Q: The target is a peptidase C45 hydrolase domain-containing protein from Brevibacillus.

Target sequence: MSRMNTGTVVECRGSFREIGRQYGEACRENLRSSLDFIFRVLTNGYRTTKEDVMAQAEKYIPNVQAFDPDYLEQVKGTAEAVGCDWREMFTLRCILELGVYYQKLRGLCTSFAVAGDRTREGKTVLGQNIDWFPHVPLDIVKMEYENGVRVLSVSLGGFVEYSLNSSGYGMSANSLFTAPDGFRIHLPIGCYLPKVMRQSSFEEAFSLLCQAARGIGYFHLADASGRLRGIESVFDGYTVIEPSGGMLYHTNCYLTDSYQGQDTAGTILPDSFARKERMAARLADLAGELTAERMMDVLRDHDNAPTSICRHVDPNQPAEWQMTTVASLVMVPEDGVMHVAWGNPCEAAYRTYTV

Starting minibinder: MHEYEFILKLKYQGYSFIFVIKAEAESKDEFMKKVKRSFRNSRNFLKRVAESKEEDDEVEISVKIKKDDKEEVLNPDEVVKELIKDD

The two are predicted to dock like this:
């Protein structure tokens, strides 16, 4: 059955355990589908068992316990409602790290953040296309924590979220990876972004992101006041990028040349550069006329199709790279709204959700 | 063992880049070797920044190191020259 969101927001509130139970209950079928997928993909091939995959994921538990023990309660609540071992649910939250470690999975993205002084309406806008395998389960979820912060998220497969919150900041995330000194155990993206996004302060969220982001991922963090932060991670640290012109954009290549050997198929790095260059051209054309709607048009762009900003499956790529844009998001923090096209934005209309 | 933090700030082509490298090391020399290794893949980027600074103007670079929360400002030209060198 299709996994596409029906437009109904899954609403969860209360303690972390209660939020987990509500989420797991509402999204049980999708979460079980995702668990089935990750164990199938990660065990495909050479002698890796489900036990091996779970043992690798469990190496992250002490770090997550130290960083965010409350989130582990949410994972346990989710597992209770789904009816699985909470360590299986935890393994799902590690899929981005495990996918890189086992060389089996990596997502693609095109993202942007634009400060209000560069938009026609004076409002900060950020967003992205999310590229993944076509049948991934997708949910739209609103979580209200006991501290009063509400977080509205697109959930990709139950393993990572793309979020806007009631504190007036939003986040986008891109796959980005380099390991010149070897892969290391730090914190899973799926286990630190929940804490980053439930803060009442942009600066505390940014500080937490700087503490946690190591090894994989690029992130935009942007708020209603026009603060924009880009973060490129490496295992030893990170690079913060702040534009003087009020605009950031990113794909899956380092702006600071920190990349090597990450495209094992030899097919993704050229399109990452092409998508980046196309974003630059589109943003230059929109100078003075940038709006949320204009950015939706940018996210529909087909230059260099099919591996374009609006990505379609290229059957000539190896099966592990046959990805498509599965969701497209444009967020306006001032308005507390997230516009989501479920699927390719050239074919699907954006629907508006509120924090 | 001590906690070290290396911070290199630069302004280039209208962007501000803040590189942060953190590691434990027994000495500053050991730590700086880790920093150089981390910049290996950004060497060409730093070369372009250094060449641009030579022509003008809007390029600014500052460098500091922290050891157990004590700060020391480093000479940016000397540090960048060292980071750009081949291994």

A: All structures and outcomes here are computed predictions, not measurements.

Q: The first round makes S16→Y and R37→K in the binder. Strand residue S16 pairs backbones with target E242 and rests against it, while R37, in the first helix, grazes target D181. Would this variant hurt the binder's grip?

A: Yes, it is predicted to weaken binding, so the start remains the running best. Y16 keeps the backbone hydrogen bond but loses the packing, and K37 has no lasting contact. Either loss could be responsible.

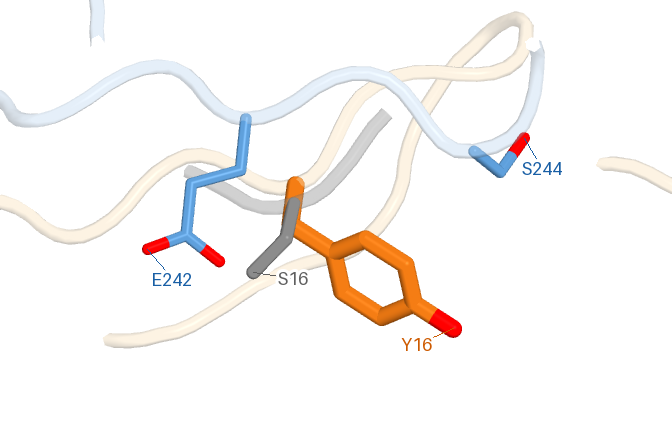
S16→Y near target E242 and S244, with the old side chain gray, the new one orange and target residues blue. Dashes in these pictures mark polar contacts in a single prediction; the text follows the consensus of the predictions, so the two can differ.

Q: In the binder's second helix, N44 has no stable partner and F45 leans on target T256. Is N44→A with F45→T predicted to strengthen or weaken binding?

A: Predicted to weaken it greatly, with no reliable placement of the binder. Small, polar threonine may be a poor replacement for the ring's nonpolar surface, though A44 could contribute.

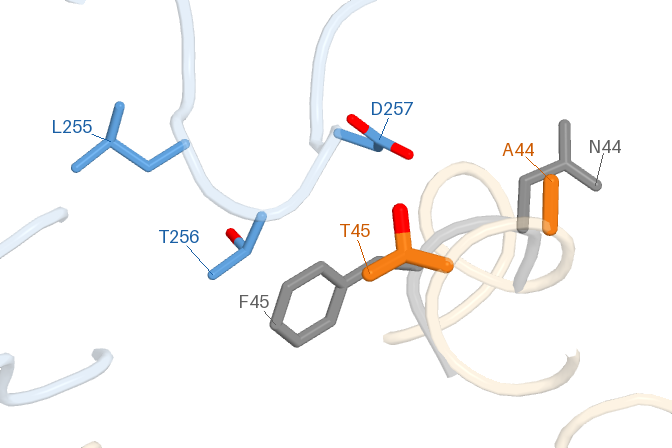
F45→T and N44→A overlaid on the earlier design's pose, near target L255, T256 and D257.

Q: Binder S16 lies against target E242, and F19, on the same strand, against target T239 and T256. Is the S16→I, F19→H variant going to bind worse?

A: Yes, far worse in the prediction. Both positions keep their contacts, and H19 adds hydrogen bonds to target T239 and S258, but binder K22 loses its backbone bond to target D236. Burying polar histidine may cost more than the new bonds repay.

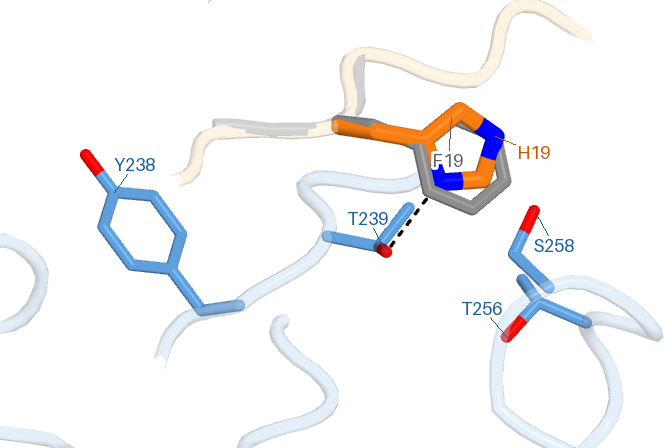
F19→H near target T239, T256 and S258.

Q: Binder R37 grazes target D181, and loop residue S42 hydrogen-bonds to target T256's backbone. I'm curious whether R37→T with S42→A leaves the target bound more firmly.

A: No, less firmly, as modelled. T37 makes no persistent contact, and A42 only brushes T256. Alanine lacks serine's hydroxyl, which may help anchor the loop, though losing R37 could also matter.

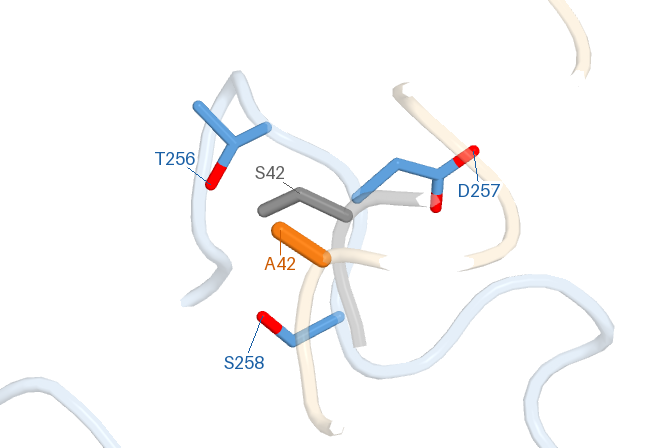
S42→A near target T256, D257 and S258.

Q: Binder S16 and I18 pair backbones with target E242 and V240, respectively. Would S16→T with I18→T hurt the grip?

A: No, it is predicted to improve it, and both substitutions enter the running best. The backbone bonds persist and the packing on E242 goes, so contacts don't explain the gain. Threonine favors strands and tolerates water, which may suit these positions.

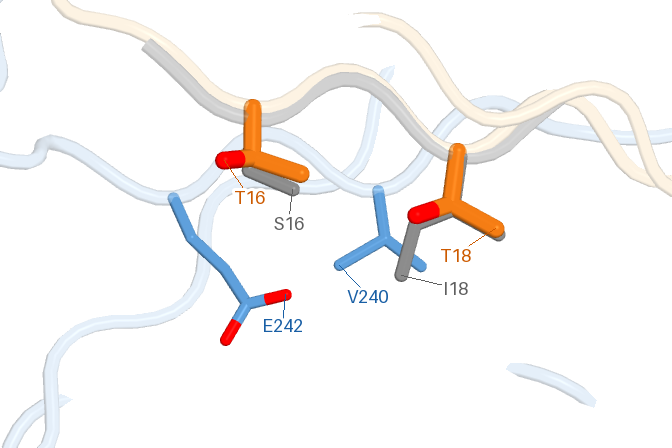
S16→T and I18→T opposite target E242 and V240.

Q: Binder T16 pairs with target E242, while V20 pairs with and rests against target Y238. Is T16→N with V20→I predicted to strengthen or weaken binding?

A: Predicted to weaken it, although both positions keep their contacts. Asparagine's lower preference for strands is a possible cause, but its effect cannot be separated from isoleucine's.

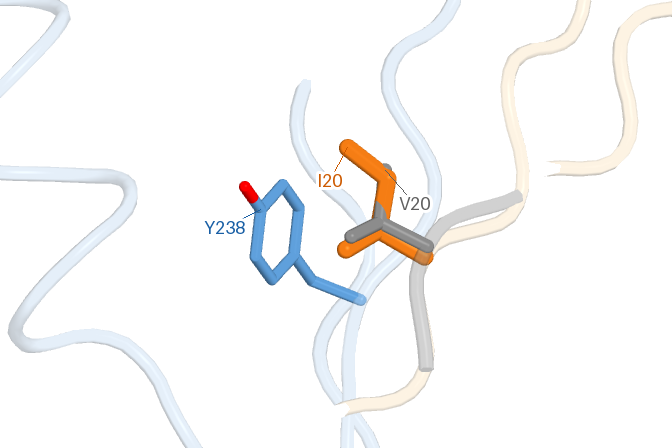
V20→I beside target Y238.

Q: Binder S38, in the first helix, now just reaches target D236, and F45 covers target T256 and D257. Is the S38→E, F45→Y variant going to bind worse?

A: Yes, worse, by prediction. E38 sits near target D181 and D236, where like charges probably repel, and Y45 keeps only T256. Binder R37 gains packing on D181, but binder N41, S42 and R48 lose interactions with the target's 256–258 loop.

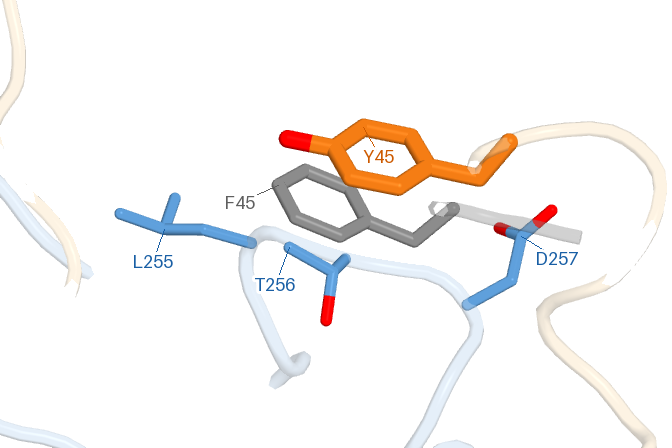
F45→Y near target L255, T256 and D257.

Q: Binder strand residue I21 skims target D236, and N44 skims target D257. Does I21→R with N44→G hold the target more firmly than the running best does?

A: Yes, more firmly in the prediction, and both are carried forward. R21 and binder S38 now settle against D236, while G44 still only skims D257. Arginine plausibly suits this acidic patch, although no salt bridge appears, and glycine may ease the turn into the helix.

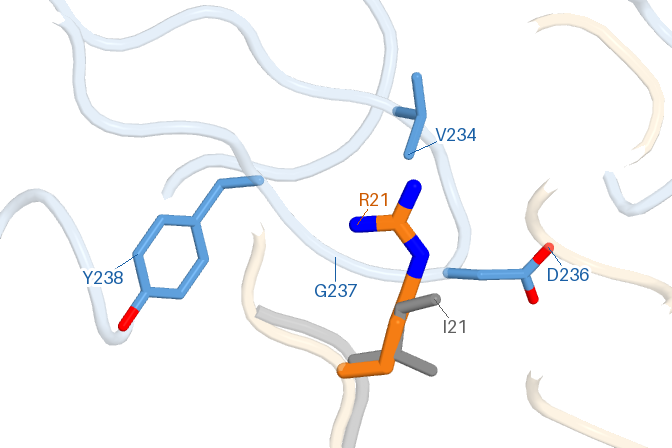
I21→R near target V234, D236 and Y238.

Q: In the binder's loop, N41 touches and hydrogen-bonds to target S258, and S42 bonds to target T256 and S258. Would N41→R with S42→H hurt the grip?

A: No, predicted binding holds steady, and the running best stays. R41 keeps backbone bonds to S258, meets target Y254 and forms a salt bridge with target D257, while H42 bonds to and lies against T256. Binder R48 loses its own bridge to D257 and F45 its packing there, so gains and losses may cancel.

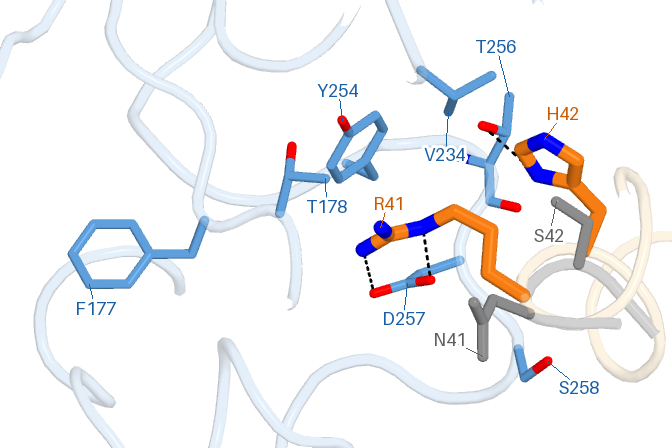
N41→R and S42→H near target Y254, T256, D257 and S258.

Q: Binder strand residue Y15 nestles against target I241, P243 and L248, and N41 holds target S258. Is Y15→L with N41→R predicted to strengthen or weaken binding?

A: Neither; predicted binding stays about the same, so the pair is not kept. L15 retains I241 and P243, suggesting a smaller hydrophobic residue can serve. The backbones of binder R41, R43 and G44 bond to S258, perhaps offsetting losses that include R48's salt bridge.

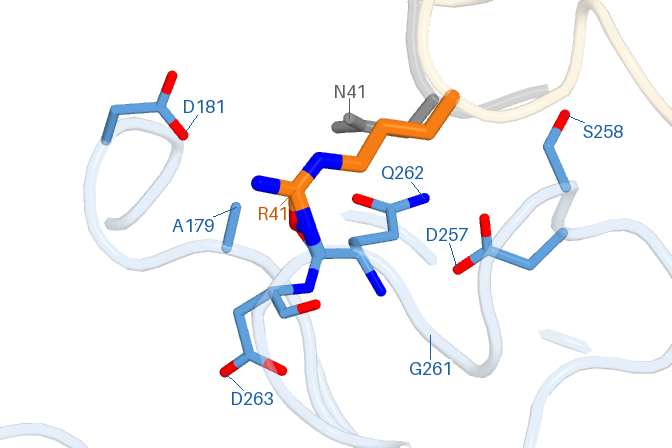
N41→R near target D181, D257 and S258.

Q: Binder strand residue K22 lightly touches target D236, and N41 sits on target S258. Is the K22→Y, N41→L variant going to bind worse?

A: No, about equally as modelled, and neither is adopted. Y22 pairs backbones with D236 and lies against target R214 and Y238. L41 keeps backbone bonds to S258 and reaches target Y254. Binder S38, S42 and R48 each lose an interaction, which may balance the added packing.

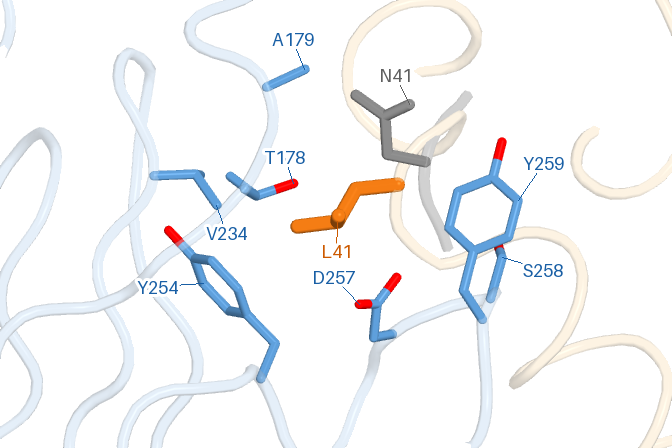
N41→L near target Y254, D257 and S258.

Q: Binder T16 and V20 pair with target E242 and Y238. I'm curious whether T16→S with V20→Y leaves the target bound more firmly.

A: No, about as firmly in the prediction, so the running best stands. Both backbone bonds survive, and Y20 spreads across target Y238 and V240, while binder N41, S42 and F45 each lose a contact. Returning to serine at no net cost suggests T16 is not essential, unless Y20 compensates.

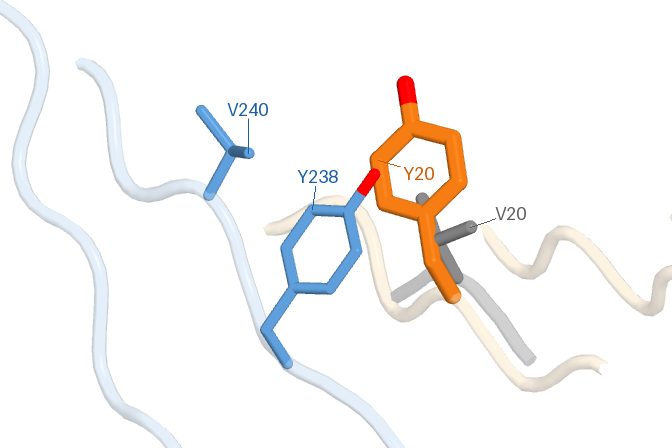
V20→Y beside target Y238 and V240.

Q: In the binder's second helix, F45 covers target T256 and D257, and R48 forms a salt bridge with D257. Would F45→V with R48→Y hurt the grip?

A: No, binding is expected to hold steady, and the running best is unchanged. The binder shifts, with V45 against target T256 and Y259, and Y48 against target Y259 and Q260. Binder G14 loses its bonds to target S244, while binder Q13 gains one. The new packing may make up for the missing salt bridge.

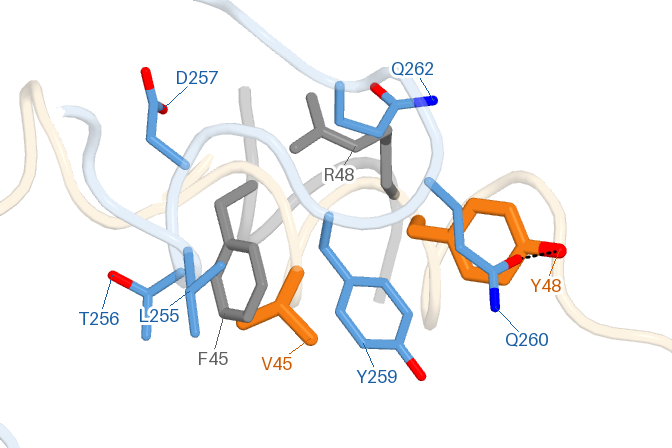
F45→V and R48→Y near target T256, D257, Y259 and Q260.

Q: Binder F19 rests on target T239 and T256, and R21 on target D236. Is F19→D with R21→H predicted to strengthen or weaken binding?

A: Predicted to weaken it sharply, leaving the complex too uncertain to read contacts from. Aspartate would put a charge where a nonpolar ring sits. Together with the F19→H round, this suggests position 19 needs hydrophobic bulk, though neither round isolates it.

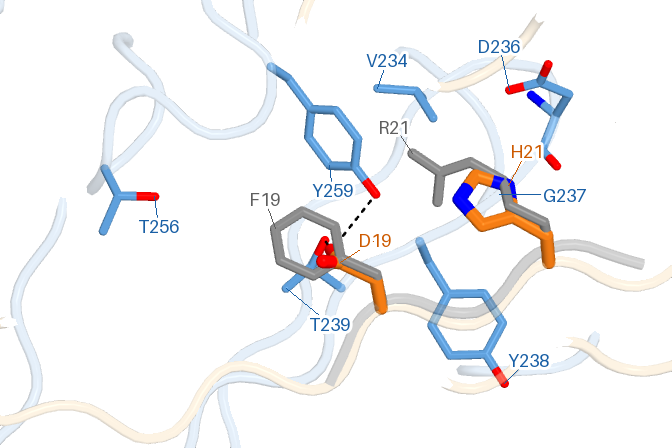
F19→D and R21→H overlaid on the earlier design's pose, near target D236, T239 and T256.

Q: Binder T18 pairs backbones with target V240, and R21 leans on target D236. Is the T18→E, R21→I variant going to bind worse?

A: Yes, it is predicted to bind worse. Both contacts persist, and binder K22 even gains a backbone bond to D236, so contacts offer no explanation. Adding a negative charge while removing a positive one may be unfavorable against this acidic surface.

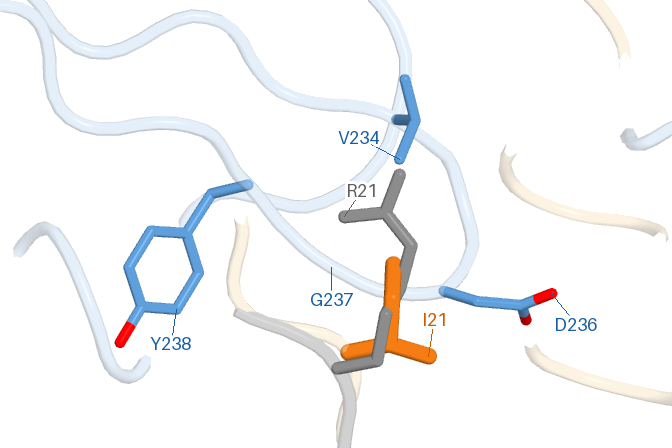
R21→I near target V234, D236 and Y238.

Q: Which design is best overall?

A: The predictions favor the one carrying S16→T, I18→T, I21→R and N44→G. It ranks above the start and has a confidently modelled interface.

Its sequence: MHEYEFILKLKYQGYTFTFVRKAEAESKDEFMKKVKRSFRNSRGFLKRVAESKEEDDEVEISVKIKKDDKEEVLNPDEVVKELIKDD

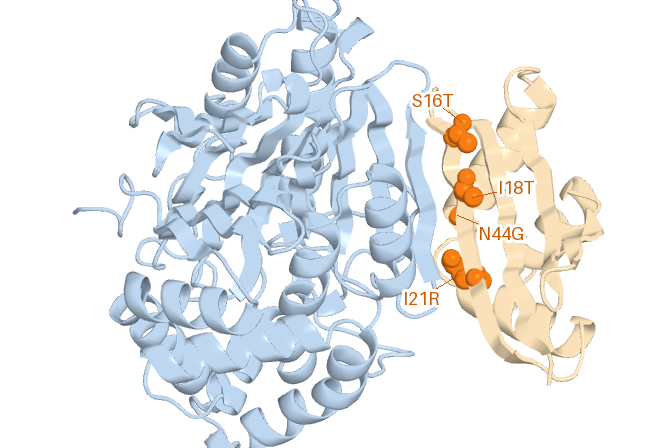
The whole final complex, with the target pale blue, the binder pale orange and side chains that differ from the start as orange spheres.

Q: What does this target want from a binder?

A: The predictions favor a strand laid along the target's own, with binder positions 14, 16, 18 and 20 pairing backbones with target S244, E242, V240 and Y238. Threonine suits 16 and 18, and valine or tyrosine fits 20. Between them, binder Y15, F17 and F19 supply hydrophobic packing, with leucine tolerated at 15. Arginine is favored at 21, beside target D236.

Binder positions 41, 42, 45 and 48 hold the target's 256–258 loop. Position 41 bonds through its backbone and accepts varied side chains, 42 seems to need a hydrogen-bonding one, and 45 a nonpolar one. Position 48 can offer a salt bridge or, alongside V45, aromatic packing.

The predictions disfavor polar or charged residues at 19, threonine or tyrosine at 45, alanine at 42, and glutamate at 18 or 38. Since every round pairs two substitutions, each of these preferences remains an inference.